Target, ribonuclease 3 from Chloroflexota: MPFSRYSLLLRAFTHRSYLNEHFDEALEDNERLEFLGDAVLDFLVGAWLYNRFPEMREGDLTRLRSALVRTEQLAEFAQNMEFGQAMRLGRGEGQGGGRQRLALLCATFEAVIGALYLDSGLENVSTFIDPLLEQATEQILSTNQDRDPKSVLQERIQARGFGPPIYRTVATHGPEHLKMFEVEVLINDQIYGLGSGLSKQAAAKEAARAALERLDQEPQDASSLTGTTSTEYNDLAPQP

Starting 79-residue minibinder: MSLVEKFFEALKKDLGNSLLSLAIEFPKFKKENKELFEEFIEYLEDYLDDDDDDDDDDDDDDKRLFRVVKNILKFFLKQ

Modelled complex:
């Protein structure tokens, strides 16, 4: 067994670009480990959520599972463990910022999970991820990051008696295959958020997030719909 | 040779897929062995820093693996 000590863990950190520059080393990249780890994570996160929140409805469990396994979340786990510095990357990929790239960090995290599963089975994977899931779930629930921001904004604005938010594209730039869209969201004819993204939907979601942040920072009696100057009406709620 | 040094040399001699499992199993004994884990992390930091002089063994896969182990241990000790 002269070479087994490096097989799984090193492979998990080995990007395809590294193989292109180390062809004579008979190495494998991490893509098959990533595939396996993706499946293992999806199962274990679902099982963890089911047991952790026995009174949570299936729709909420599904949304929370999706948030816990999305690229940005898995990359954050990898960042917190500094996996980027352990990656084996080709020179161009490394010089191009590959060690900080979310897609590579996410793929590396999934590959480590696949490697751990093959080495030690599901129980050790659960031991590894449970503290990560606990911390990430607390963060997601406290900030409502598992909910669609456009839907949250619409609900909040209609609860205040306003019409629905209106989204409009205000700029499009870049080449056709890398086109960026800028979208703004209007509430009662006032611009409340601006977002950008590689699609109109992505940009609209970012505009909605910005609007929600602005609404969370506004004083209650600073509503632009209040036409009165009397301080007796600043708070809607004489609470009787 | 200290207990930490004996443990490190045993891991180097028997490196392989088990290194990742050992890094994950250490936190299970954390309550009773916190000072041992902290000493091991310091030992790893010294080992990794001494090889930071850009020699041709900077591609050393052993050091890559021990850097992962160190970072995982630090993360779990922080918890």

The site was a mostly helical patch of the target, with hydrophobic L9, L10, F13, M81, L116, F128 and L132 bordered by charged E82, R88 and D119. The binder met it with helices 2 and 4. All structures and binding effects here were computed, and none was measured. Each trial mutated the parent sequence, meaning the best binder up to that point.

In trial 1, the D61→E, R64→E, N71→D variant lost much of its predicted affinity. No reliable complex emerged. In the parent, D61 formed a salt bridge with target R88, R64 hydrogen-bonded to the target's M87 backbone, and N71 touched target E82. Losing that hydrogen bond and placing an acid beside E82 may both have hurt.

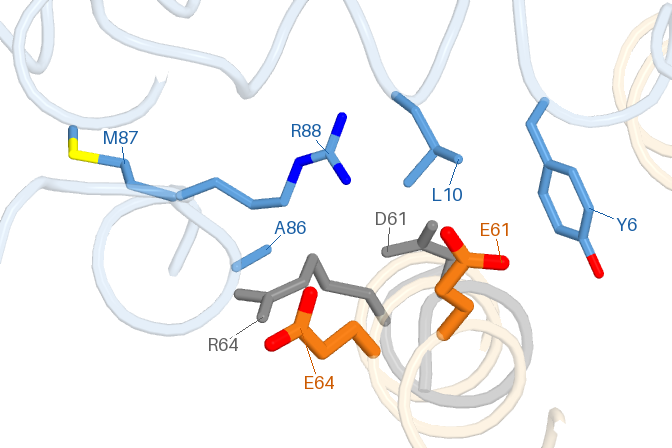
R64→E and D61→E overlaid on the parent's pose near target L10, M87 and R88, with old side chains gray, new ones orange and target residues blue. Each close-up shows one of several predicted models, with close polar atoms joined by dashes; the text counts only contacts that most of the models share.

The outcome of trial 2, L15→A with P27→I, was a predicted gain in binding. Neither new residue held a steady contact, but hydrogen bonds appeared from binder N17, K28 and Q79 to the target's L9 backbone, N124 and Q135, respectively. Removing a proline may have steadied helix 2. Both mutations were kept.

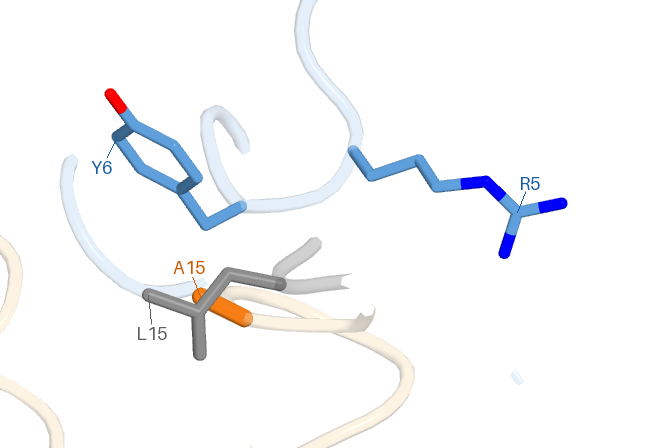
L15→A with target R5 and Y6.

In trial 3, D14→E, L20→A and S21→Y were predicted to impair binding severely. The variant could not be placed with confidence. L20 had rested against target L9 and L116, which alanine would struggle to reach, and S21 had hydrogen-bonded to target D119 and S120, where tyrosine might crowd. D14 had no regular partner.

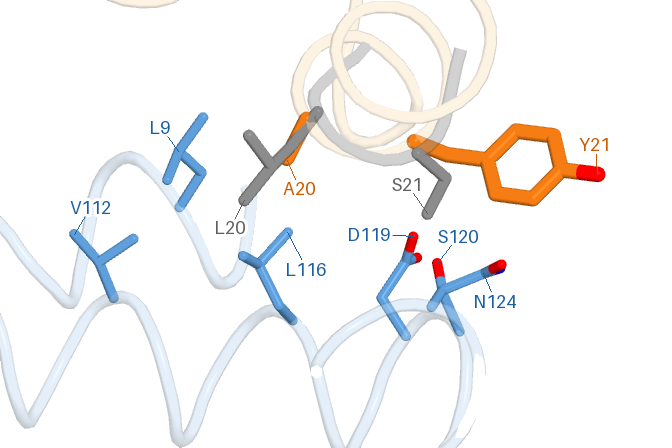
S21→Y and L20→A with target L9, L116, D119 and S120.

For trial 4, I24→H, N71→Y and Q79→K, the model predicted greatly impaired binding. It found no dependable pose. I24 had nestled among target L116, N124, T127 and F128, a plausibly poor home for a polar ring. The N71 contact with target E82 and the Q79 bond to target Q135 were also at stake.

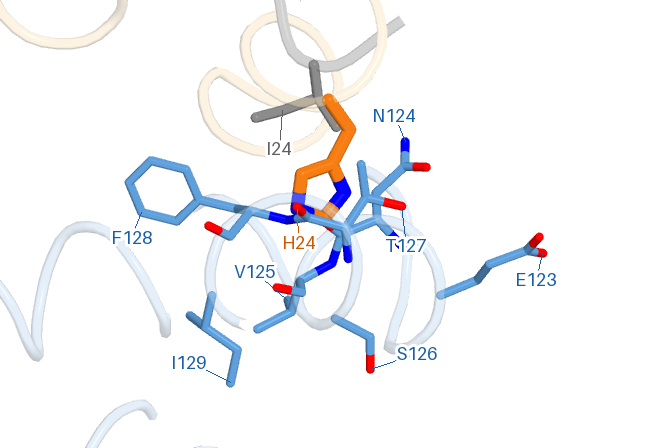
I24→H overlaid on the parent's pose near target N124, T127 and F128.

In trial 5, the D14→M, L20→R variant suffered a large loss of predicted affinity. Its placement was uncertain. Since D14 lay outside the interface, the likelier cause was a charged arginine facing target L9 and L116.

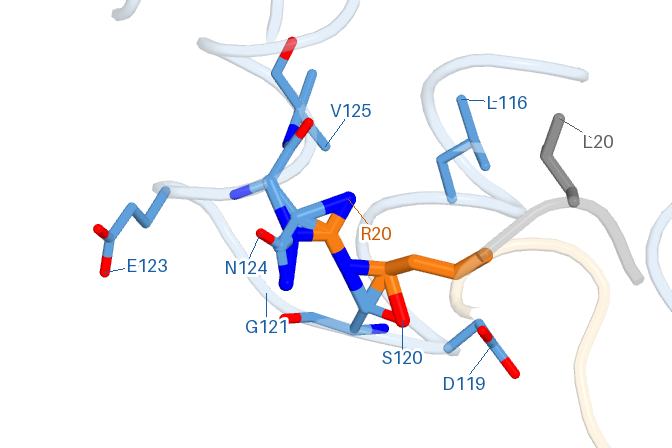
L20→R with target L116, D119 and S120.

Trial 6, D61→N, R64→Q and N71→G, resulted in a predicted loss of binding. N61 still touched target L10 but gave up the R88 salt bridge. Q64 retained contact with target A86 without the backbone hydrogen bonds, and G71 left target E82, only grazing M81. The binder's N17 also lost its bond to the target's L9 backbone. These losses probably added up.

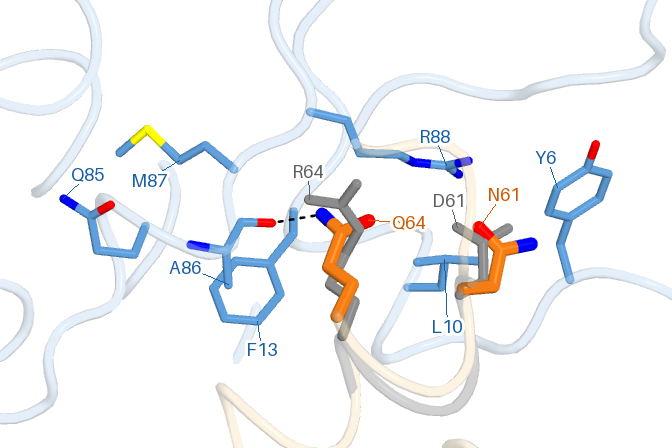
R64→Q and D61→N with target L10, A86, M87 and R88.

In trial 7, D14→E, R64→H and I72→Q weakened modelled binding a great deal. No convincing complex was found. Histidine may have missed the target's A86 and M87 backbone, which R64 had reached, while glutamine put a polar group where I72 had met target F83.

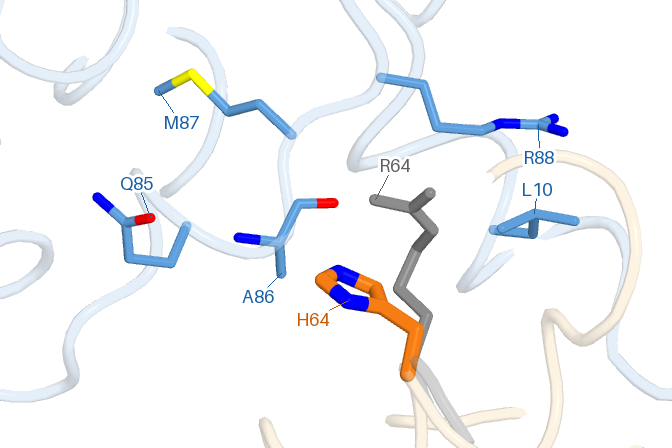
R64→H overlaid on the parent's pose near target A86, M87 and R88.

The prediction for trial 8, S21→K, R64→W and F75→L, was sharply impaired binding. Without a trustworthy pose, the cause stayed open. Tryptophan may have fitted poorly beside target A86, and leucine may have covered less of target N80, M81 and L132 than F75 had. The S21 hydrogen bonds were at risk too.

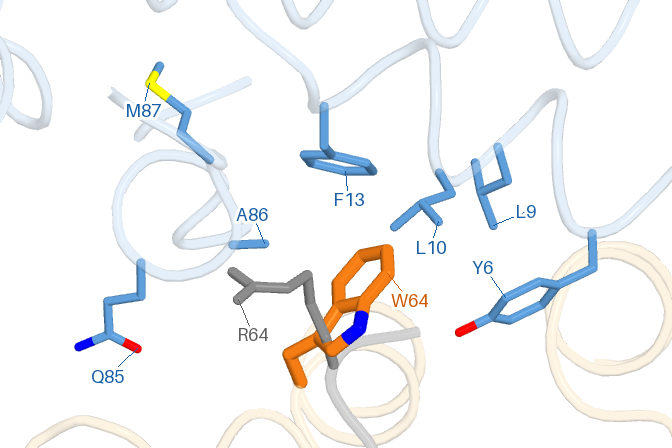
R64→W with target L10, F13, A86 and M87.

In trial 9, the N17→K, D61→E, F75→Y variant roughly kept its predicted affinity. E61 preserved the salt bridge to target R88, and Y75 kept the ring's contacts while adding a hydrogen bond to target Q135. K17, however, lost asparagine's bonds to the target's L8 and L9 backbone. Gain and loss may have cancelled, and the parent sequence stayed.

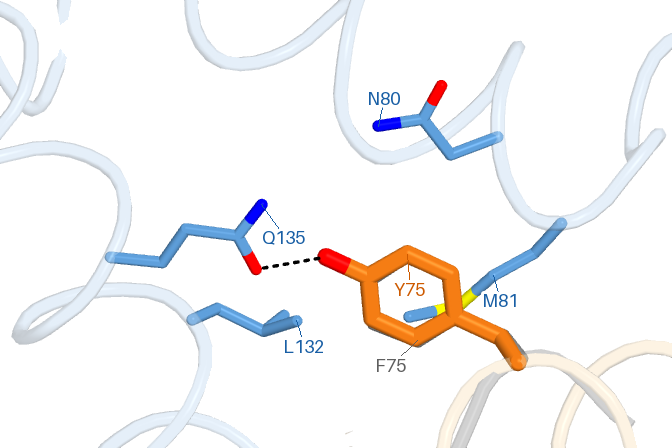
F75→Y with target N80, M81, L132 and Q135.

The outcome of trial 10, R64→M with I72→L, was a large predicted loss of binding. The binder had no well-defined position. Methionine could not reproduce arginine's side-chain hydrogen bonds, and leucine, though as hydrophobic as isoleucine, may have had the wrong shape for target F83.

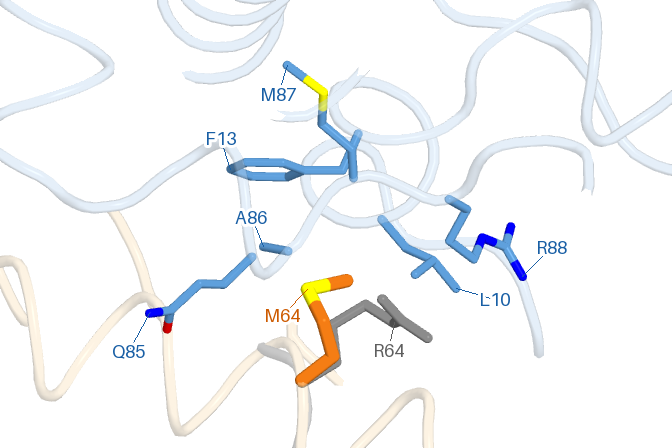
R64→M with target L10, A86, M87 and R88.

In trial 11, L20→N, I24→F and D62→Y were predicted to impair binding heavily. Again no credible pose emerged. D62 had no lasting contact, so suspicion fell on polar asparagine facing target L9 and L116, and on a bulky ring in the space I24 had filled near target F128.

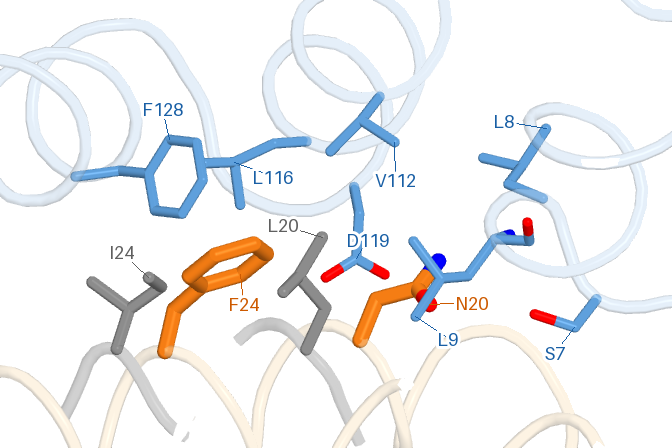
I24→F and L20→N with target L9, L116 and F128.

For trial 12, V68→I with F75→Y, the model predicted improved binding. V68 had touched only target F13, whereas the longer isoleucine also reached L9 and A86, apparently filling a hydrophobic gap. Y75 again bonded to target Q135, this time with binder N17 intact, and binder R64 gained contact with target L10. Both mutations went into the parent sequence.

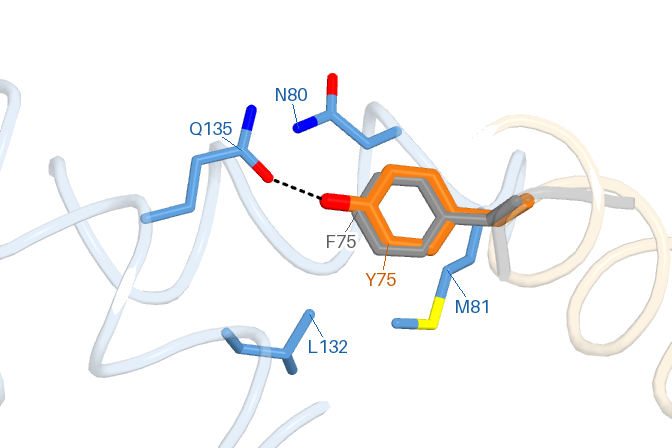
F75→Y against target N80, M81, L132 and Q135.

In trial 13, the A15→V, S18→H variant held about the same predicted affinity. Neither position engaged the target steadily before or after, and the loss of binder S21's hydrogen bond to target S120 had little apparent cost. Neither mutation was kept.

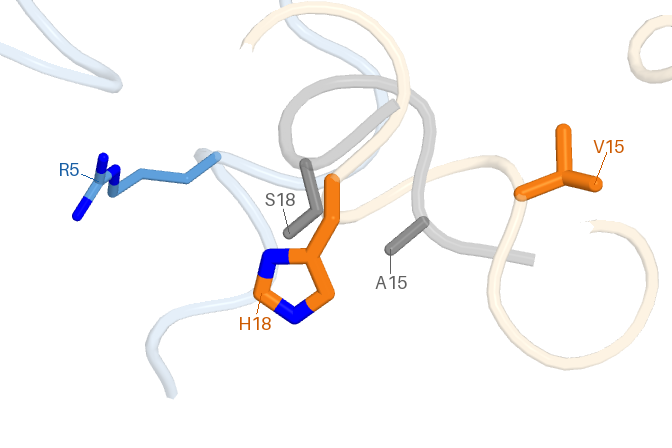
S18→H and A15→V with target R5.

Trial 14, A23→I, I24→V and R64→Y, brought a predicted gain in binding. Y64 lay against target L10, A86 and R88 and still hydrogen-bonded to the A86 backbone, without putting a positive charge beside R88. V24 kept target N124 and T127 but released L116 and F128, while binder I23 and I27 took up F128. Relieved repulsion and repacking could both have helped, and all three mutations were carried forward.

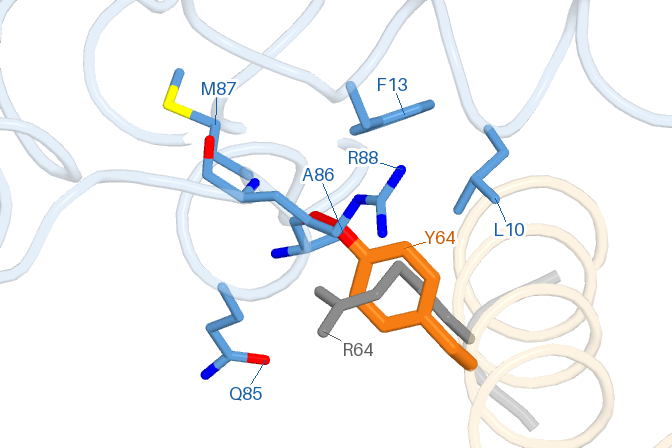
R64→Y with target L10, A86 and R88.

In trial 15, D61→E, D62→I and Q79→M were predicted to improve binding. Q79 had by then only brushed target Q135, but methionine settled against P131, L132 and Q135, plausibly extending the hydrophobic interface. E61 made only glancing contacts, and I62 no steady ones. Binder V24 regained target L116, and binder Y75 added a hydrogen bond to target N80. All three mutations were retained.

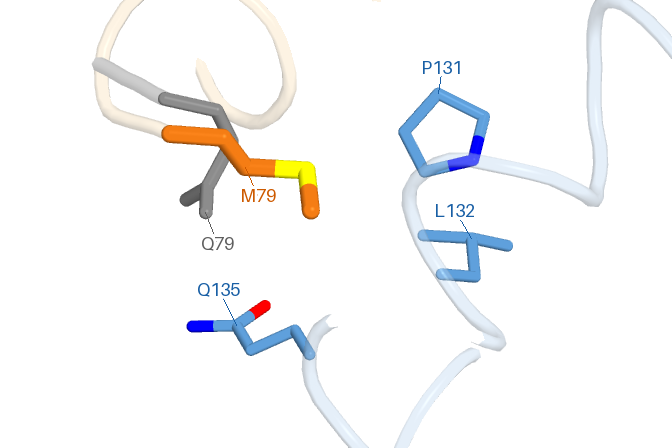
Q79→M with target P131, L132 and Q135.

For trial 16, D14→N, S21→K and K30→I, the model returned an improvement in predicted binding. S21 had only skimmed target D119 and S120, whereas K21 hydrogen-bonded to D119 through its own backbone. N14 and I30, like their predecessors, stayed off the target. Binder L20 regained target L9, but I23 lost target F128 and other contacts slipped, so the contacts explained the gain only partly. These mutations were kept as well.

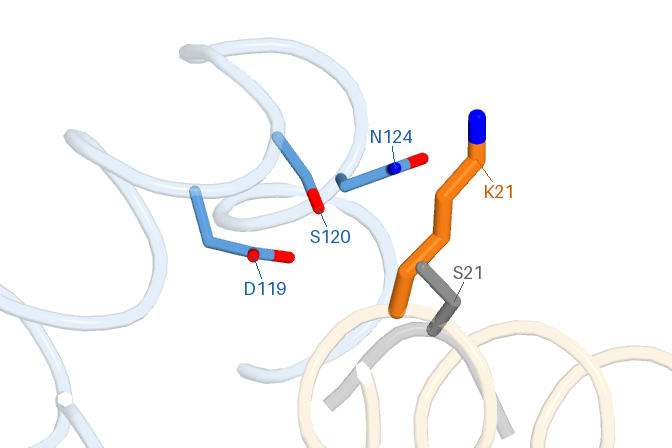
S21→K with target D119, S120 and N124.

The trial 16 variant was the best overall, with a confidently modelled interface and far better predicted binding than the start.

Final sequence: MSLVEKFFEALKKNAGNSLLKLIVEFIKFIKENKELFEEFIEYLEDYLDDDDDDDDDDDDEIKYLFRIVKNILKYFLKM

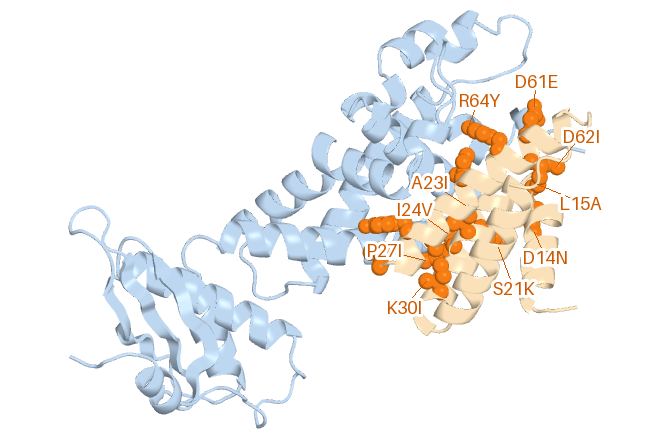
The final complex, with the target pale blue, the binder pale orange and side chains that differ from the start as orange spheres.

Mutations always came in groups, so preferences at single positions remained inferences. On binder helix 2, the predictions favored leucine at 20 against target L9 and L116, a compact branched residue at 24 beside target T127, and isoleucine rather than proline at 27, next to target F128. On helix 4, they favored L65 and I68 over target L9, L10 and F13, with I72 and F76 covering target M81, F83 and F128. Tyrosine suited 64 and 75, where it combined ring contact with hydrogen bonds to the target's A86 backbone and to N80 and Q135, respectively. Methionine at 79 extended the coverage to target P131 and L132.

The predictions argued against shrinking L20 or making it polar, putting a ring at 24, replacing I72, or placing an acid at 71 beside target E82. At 64, bulk or hydrophobicity alone seemed insufficient, since only arginine and tyrosine, both bonding to the target backbone, appeared in designs with favorable predicted binding.